Substitutions in a minibinder against a Bacillota sulfate transporter

The target was a sulfate transporter from Bacillota, or possibly one domain of it.

Target sequence: MHDVISLKNVTKTFGGHAVLNNFSAEIPLCGVTVFRGASGAGKTTLFRLLMGLEKPDSGEICGLEDKKPAVVFQEDRLLPWSTALENAATGSDESRAREALVRLGLGDNLCQLPRELSGGMNRRVAIARALAYGGDVLFLDEPFTGLDEENKKIAADAMREANIPILVITHDDAEADLFGAFCEIRID

Starting minibinder: MTKEEEKIKQKLVKALKRLIKFVKSGEIDKDSEEYKEQYENIVELAKLLLGLDAEELKEAVKQ

Predicted structure:
Amino acid sequence: MHDVISLKNVTKTFGGHAVLNNFSAEIPLCGVTVFRGASGAGKTTLFRLLMGLEKPDSGEICGLEDKKPAVVFQEDRLLPWSTALENAATGSDESRAREALVRLGLGDNLCQLPRELSGGMNRRVAIARALAYGGDVLFLDEPFTGLDEENKKIAADAMREANIPILVITHDDAEADLFGAFCEIRID
Amino acid sequence: MTKEEEKIKQKLVKALKRLIKFVKSGEIDKDSEEYKEQYENIVELAKLLLGLDAEELKEAVKQ
């Protein structure tokens, strides 16, 4: 028996606009689930609700009560005065953070600040932060932005090695395919 | 709160103290998008990693 995340009639509004309106779904807590839908259809809001960063206006969300979310936000969300190693170690010790950064090809960049790194490098620092934290579920919001094809594959492989459920928002079929077999949930 | 969670809290408290220092020095405008983004980043990490809301984090900064 696999655990599931259950959403029952979840509504979330901002300024009178319903971003999610009586949304119901069951999301497996195993393997990879890819979330699809038009830009602005509520995918990021759904993730924020699942991670507890937003509260639903109505409805119920169950199945994550004992799970620690690891996250790659849509933005990198790096502390600009902290090095790559310090950023990656935000939720973990430096040993785990160093290992994650090396795994993502940043072993020579540990002491550099975000302003000294390319956009793709900063994205990989954000990914390393999530990998080093670990958690019980990995939430990925457009995780490959700014990465070349080689680094997308490296990052996807590293995320799969974590061997925890992966929930991912991506607009690109080729990016979704990097995770191997997945199920799909459409938000519209 | 575990020993590991306390270490994470101190990292986030340090980050927020530094942001406040940059506002006081004029390096970051309190009303700027840069400030709002950095503040939100720290607060959301505290909520995600530690279950702390903004008020609990601000109180920790004062101590």

All structures and binding effects described here were predicted by computation, not measured.

The first variant combined p.Ile8Thr and p.Arg18Met in the binder's first helix, and predicted binding was stronger. Ile8 had only rested against target Gly91; threonine kept that contact and added a backbone hydrogen bond. Methionine lay against target Trp81, as arginine had. The hydrogen bond was a plausible source of the gain, though neither substitution was tested alone. This became the running best.

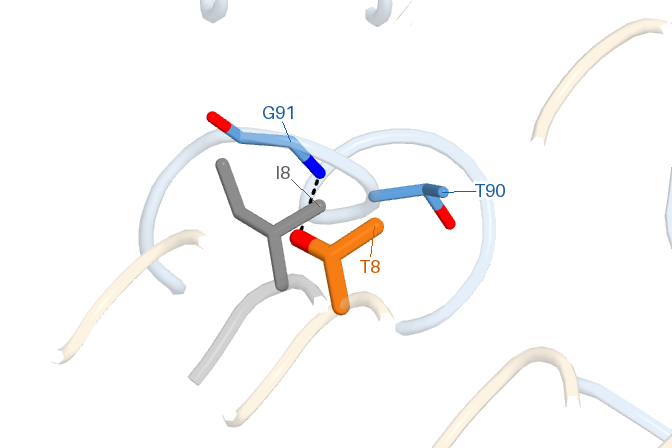
Binder p.Ile8Thr beside target Thr90 and Gly91, with the old side chain gray, the new one orange and target residues blue. Here and below, any dashes link polar atoms that lie close in one sampled model; only those that persist from model to model count as bonds in the text.

With p.Leu19Met in the first helix and p.Leu49Val in the second, predicted binding was essentially unchanged. Methionine took over leucine's contact with target Trp81, while the shorter valine kept target Tyr133 but lost Thr90. Both swaps preserved hydrophobic character, which may explain the tolerance. Neither was kept.

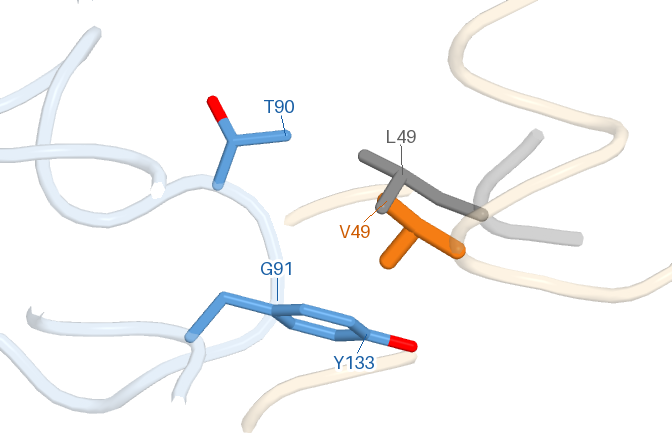
Binder p.Leu49Val with target Thr90, Gly91 and Tyr133.

Next came p.Lys11Ile and p.Asn41Thr, and this variant was predicted to bind more tightly. Lys11 had touched target Leu79 and Thr90 and hydrogen-bonded to the Glu86 backbone, whereas isoleucine only grazed that patch. In the second helix, Thr41 preserved asparagine's hydrogen bond to target Arg77 but not the one to the Leu78 backbone. Binder Thr8 and Leu12 gained contact with target Thr90, but the contacts did not clearly explain the improvement. Both substitutions entered the running best.

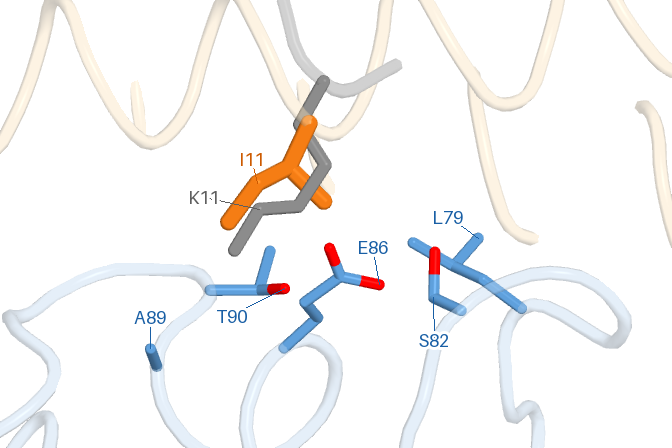
Binder p.Lys11Ile with target Leu79, Ser82, Glu86, Ala89 and Thr90.

The pair p.Thr8Ile and p.Phe22Lys made a far poorer predicted binder and was dropped. Restoring isoleucine removed the hydrogen bond to the backbone of target Gly91 and the contact with Thr90. Lys22 still reached target Trp81, but offered a flexible, charged chain in place of an aromatic ring. Either change could have been costly.

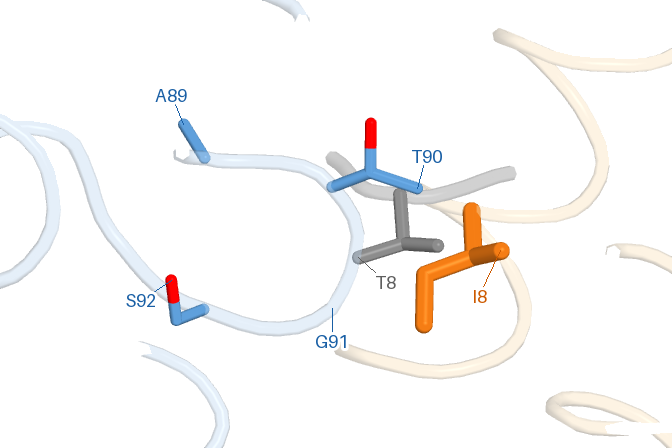
Binder p.Thr8Ile beside target Ala89 through Ser92.

When p.Ile11Val, p.Ala15Asp and p.Met18Tyr were introduced together, the modelled interaction got weaker. Valine made only glancing contacts, much like isoleucine, and tyrosine stayed against target Trp81. Asp15 kept alanine's contact with target Leu79 and added hydrogen bonds to Ser82 and the Trp81 backbone. These may not have repaid the cost of stripping water from a carboxylate, but the blame could equally have lain with the other substitutions. The running best stood.

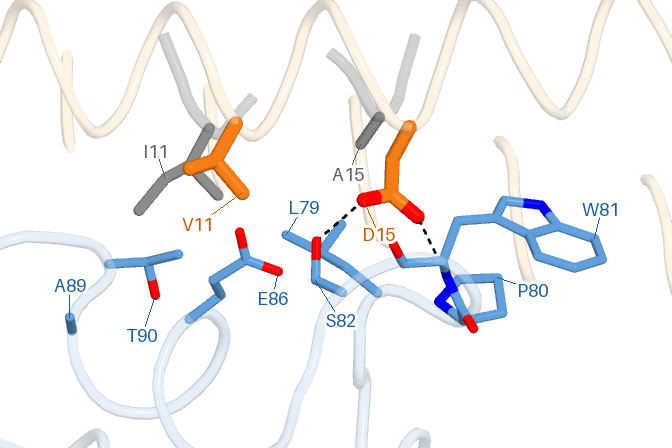
Binder p.Ala15Asp and p.Ile11Val with target Leu79, Trp81, Ser82, Glu86 and Thr90.

A variant with p.Glu44Gln and p.Leu49Tyr was predicted to bind about as well as the running best and was not adopted. Binder Glu44 had formed salt bridges with target Arg48 and Arg77; neutral glutamine held only a hydrogen bond to Arg48. Tyr49 retained leucine's contacts with target Thr90, Gly91 and Tyr133 and also reached Arg129. A loss and a gain may have cancelled, or both may have mattered little.

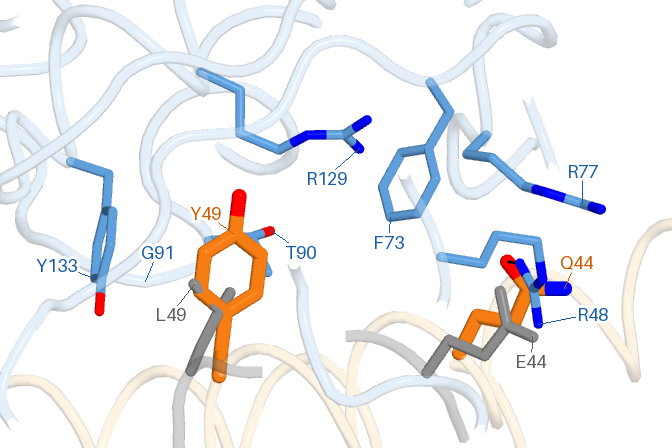
Binder p.Leu49Tyr and p.Glu44Gln with target Arg48, Arg77, Thr90, Arg129 and Tyr133.

Predicted binding was weaker with p.Leu19Glu and p.Glu40Asp, so both were discarded. Binder Leu19 had no persistent target contact in the running best, and glutamate merely brushed target Pro80 and Trp81. The backbone hydrogen bond from binder residue 40 to target Arg77 disappeared with aspartate. That loss could have been responsible, as could a charge where leucine may have supported the binder's own fold.

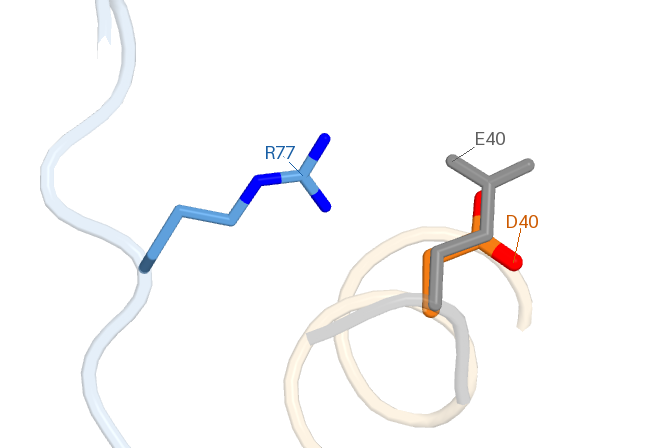
Binder p.Glu40Asp next to target Arg77.

Combining p.Ala15Glu, p.Glu37His and p.Glu44Arg left the modelled interaction about the same. Glu15 hydrogen-bonded to target Trp81 and Ser82, and His37 settled against target Glu75 and Arg77, which glutamate had scarcely reached. Arg44 replaced the salt bridges with a positive charge near target Arg48 and Arg77, though it also lay along Leu53 and Phe73. The added contacts perhaps offset the repulsion. The running best was retained.

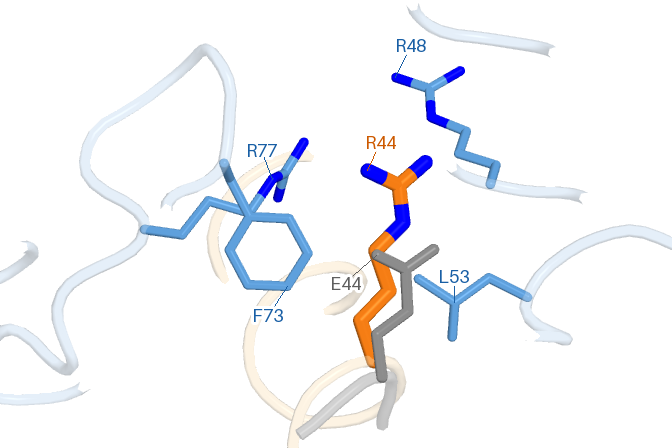
Binder p.Glu44Arg among target Arg48, Leu53, Phe73 and Arg77.

The substitutions p.Gln38Asn and p.Leu49Phe made no appreciable difference to predicted binding and were not kept. Asparagine maintained glutamine's contact with target Pro80. Phe49, like tyrosine earlier, added target Arg129 to leucine's partners, while binder Thr8 and Leu12 again lost target Thr90. There seemed to be room for a ring here, without an evident net benefit.

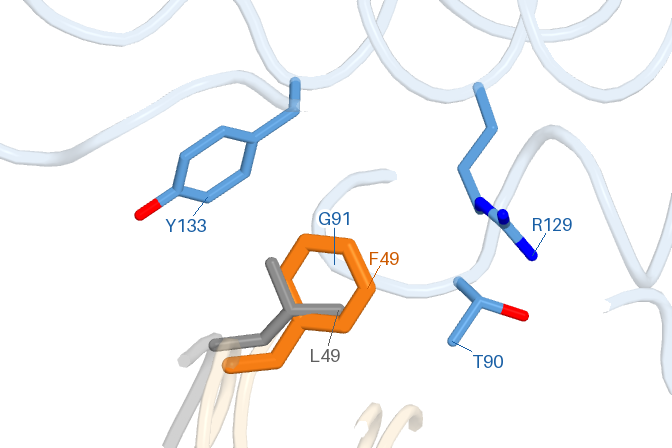
Binder p.Leu49Phe with target Thr90, Gly91, Arg129 and Tyr133.

With p.Glu37Asp, p.Glu44Asn and p.Leu48Glu, all in the second helix, the modelled interaction got much weaker. Asp37 lost glutamate's faint contacts, and Asn44 gave up the salt bridges to target Arg48 and Arg77. Binder Glu48 took over those bridges, but put a carboxylate against target Leu53 and Phe73, where leucine had touched Met51 and Leu53. Since earlier variants had tolerated losing the acid at 44, charge in this hydrophobic patch was the likelier problem. The variant was set aside.

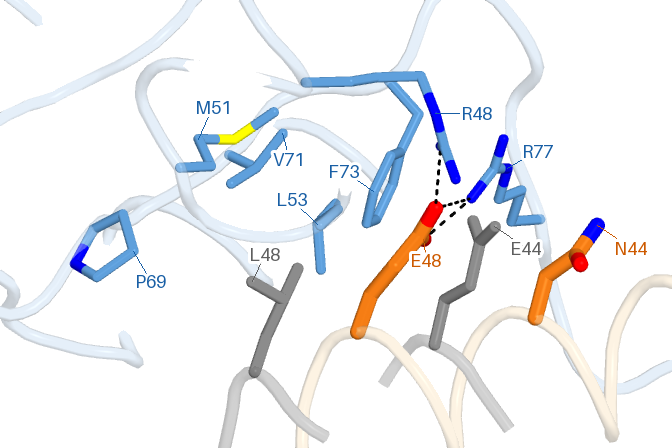
Binder p.Leu48Glu and p.Glu44Asn with target Arg48, Met51, Leu53, Phe73 and Arg77.

The variant carrying p.Lys14Arg, p.Thr41Val and p.Leu48Ala was a poorer predicted binder and was not carried forward. Arginine lost Lys14's salt bridge to target Glu86. Valine still touched target Arg77 but lacked threonine's hydroxyl for the hydrogen bond. Alanine fell short of target Met51 and hardly reached Leu53. Each substitution removed something, so their shares could not be separated.

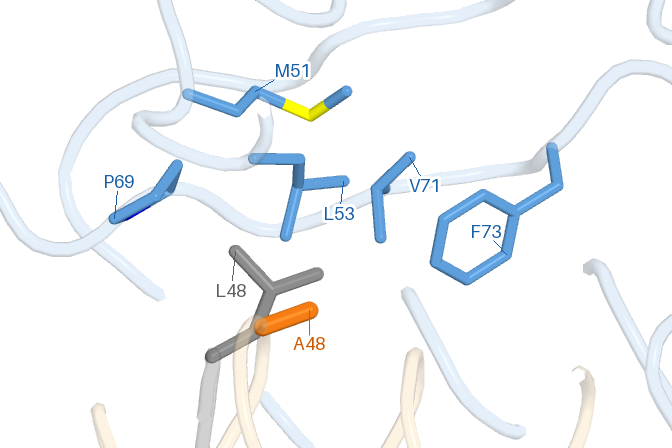
Binder p.Leu48Ala facing target Met51, Leu53, Pro69, Val71 and Phe73.

Introducing p.Leu19Arg and p.Ile42Leu made predicted binding far weaker. Yet both new side chains gained contact: Arg19 with target Trp81, and Leu42 with target Leu79, which isoleucine had only skimmed. Binder Leu12 lost target Leu79 and Thr90. The direct contacts did not account for so large a drop; disturbed packing between the binder's helices was one possibility. Neither substitution was kept.

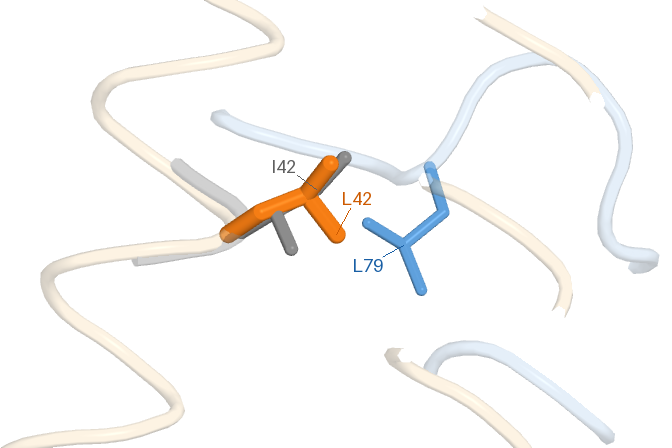
Binder p.Ile42Leu beside target Leu79.

Together, p.Lys7Leu, p.Glu44Asp and p.Leu49His gave a better predicted binder. Leu7 met target Asp93, where lysine had made no lasting contact. Asp44 held the salt bridges to target Arg48 and Arg77 on a shorter side chain, and His49 kept leucine's contacts with target Thr90, Gly91 and Tyr133. Binder Ile11 also closed onto target Glu86 and Ala89, and binder Leu45 onto Phe73. The gain may have come from a snugger overall fit, and all three substitutions joined the running best.

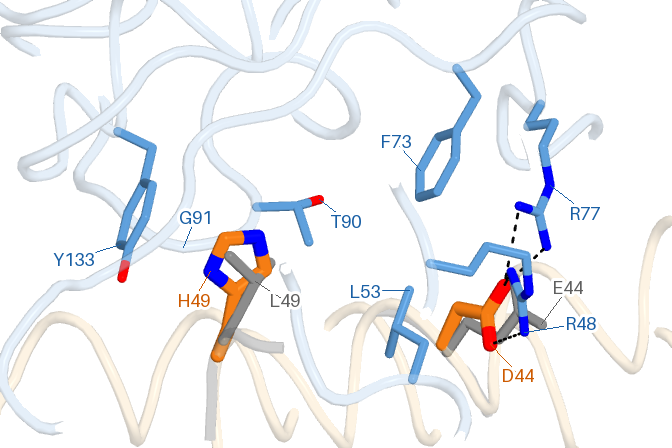
Binder p.Glu44Asp and p.Leu49His with target Arg48, Arg77, Thr90, Gly91 and Tyr133.

A variant with p.Ile11Val, p.Lys14Tyr and p.Leu48Tyr was predicted to bind much more weakly. Valine lost isoleucine's contacts with target Glu86 and Ala89, and Tyr14 lost lysine's salt bridge to Glu86 and hydrogen bond to the Trp81 backbone. Tyr48 left target Leu53 to reach Phe73 and Tyr133 and hydrogen-bond to the backbone of Pro69 and Val71. Binder Leu7, Thr8 and Ala15 also lost contacts, suggesting that the first helix had been loosened. The running best stayed.

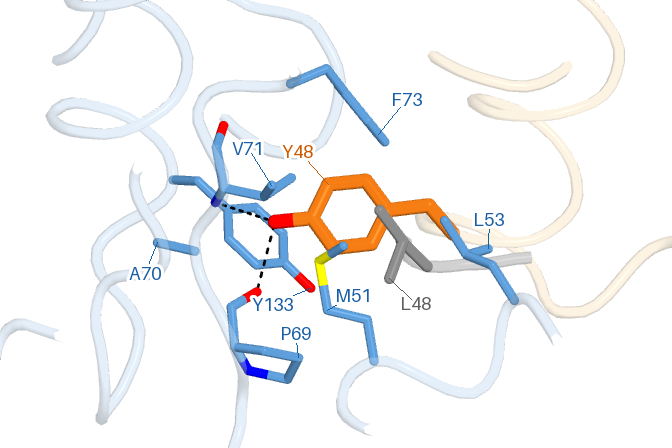
Binder p.Leu48Tyr with target Leu53, Pro69, Val71, Phe73 and Tyr133.

Pairing p.Thr8Ile with p.His49Phe also weakened the modelled interaction sharply. Ile8 touched target Thr90 and Gly91 but could not make the backbone hydrogen bond, and binder Glu4, Leu7 and Ile11 lost contacts. Phe49 kept histidine's partners and added target Arg129. Phenylalanine had been tolerated in an earlier background, so suspicion fell mainly on the loss of Thr8. Both were rejected.

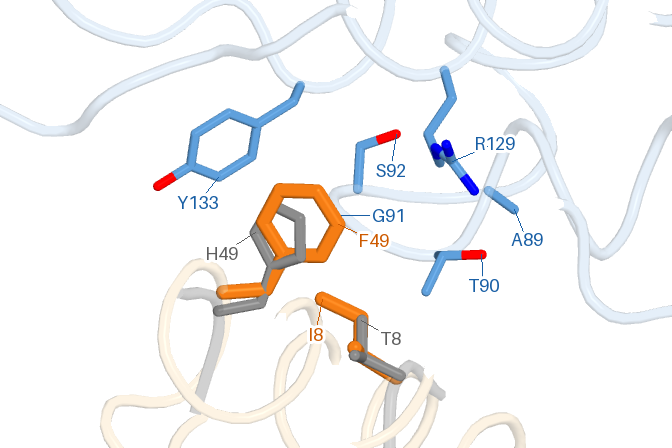
Binder p.His49Phe and p.Thr8Ile with target Thr90, Gly91, Arg129 and Tyr133.

The best design overall carried p.Lys7Leu, p.Ile8Thr, p.Lys11Ile, p.Arg18Met, p.Asn41Thr, p.Glu44Asp and p.Leu49His. It was a far better predicted binder than the start, with a confidently modelled interface.

Final sequence: MTKEEELTKQILVKALKMLIKFVKSGEIDKDSEEYKEQYETIVDLAKLHLGLDAEELKEAVKQ

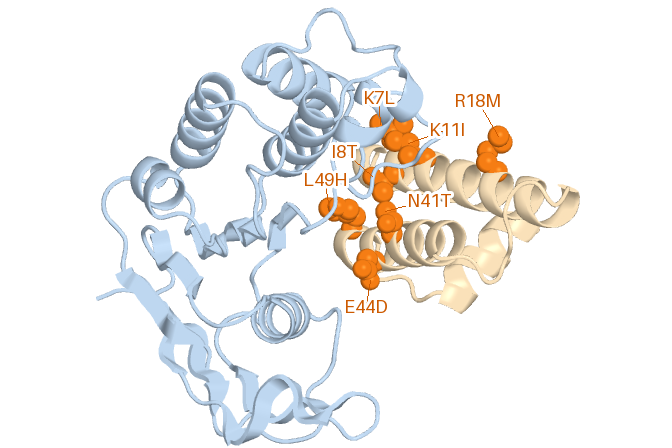
The final complex, with the target pale blue, the binder pale orange and side chains that differ from the start as orange spheres.

Although no substitution was tested alone, the predictions favored a recognizable pattern. On the binder's first helix, they favored threonine at 8 to hydrogen-bond to target Gly91, leucine at 7 and isoleucine at 11 beside it, and lysine at 14 to pair with target Glu86. Small Ala15 met target Leu79, and hydrophobic side chains at 18, 19, 22 and loop position 28 surrounded target Trp81.

On the second helix, they favored Glu40 and Thr41 hydrogen-bonding to target Arg77, and aspartate at 44 between target Arg48 and Arg77, though that charge was not indispensable. Binder Leu45 met target Phe73, and leucine at 48 suited the hydrophobic patch around target Leu53. Position 49, facing target Tyr133, tolerated varied side chains, with histidine in the best design.

The predictions argued for avoiding isoleucine at binder position 8, valine at 11, charge at 19 or 22, and replacement of Lys14 or Leu48, with leucine at 42 also suspect. Extra contacts alone were an unreliable guide to stronger predicted binding.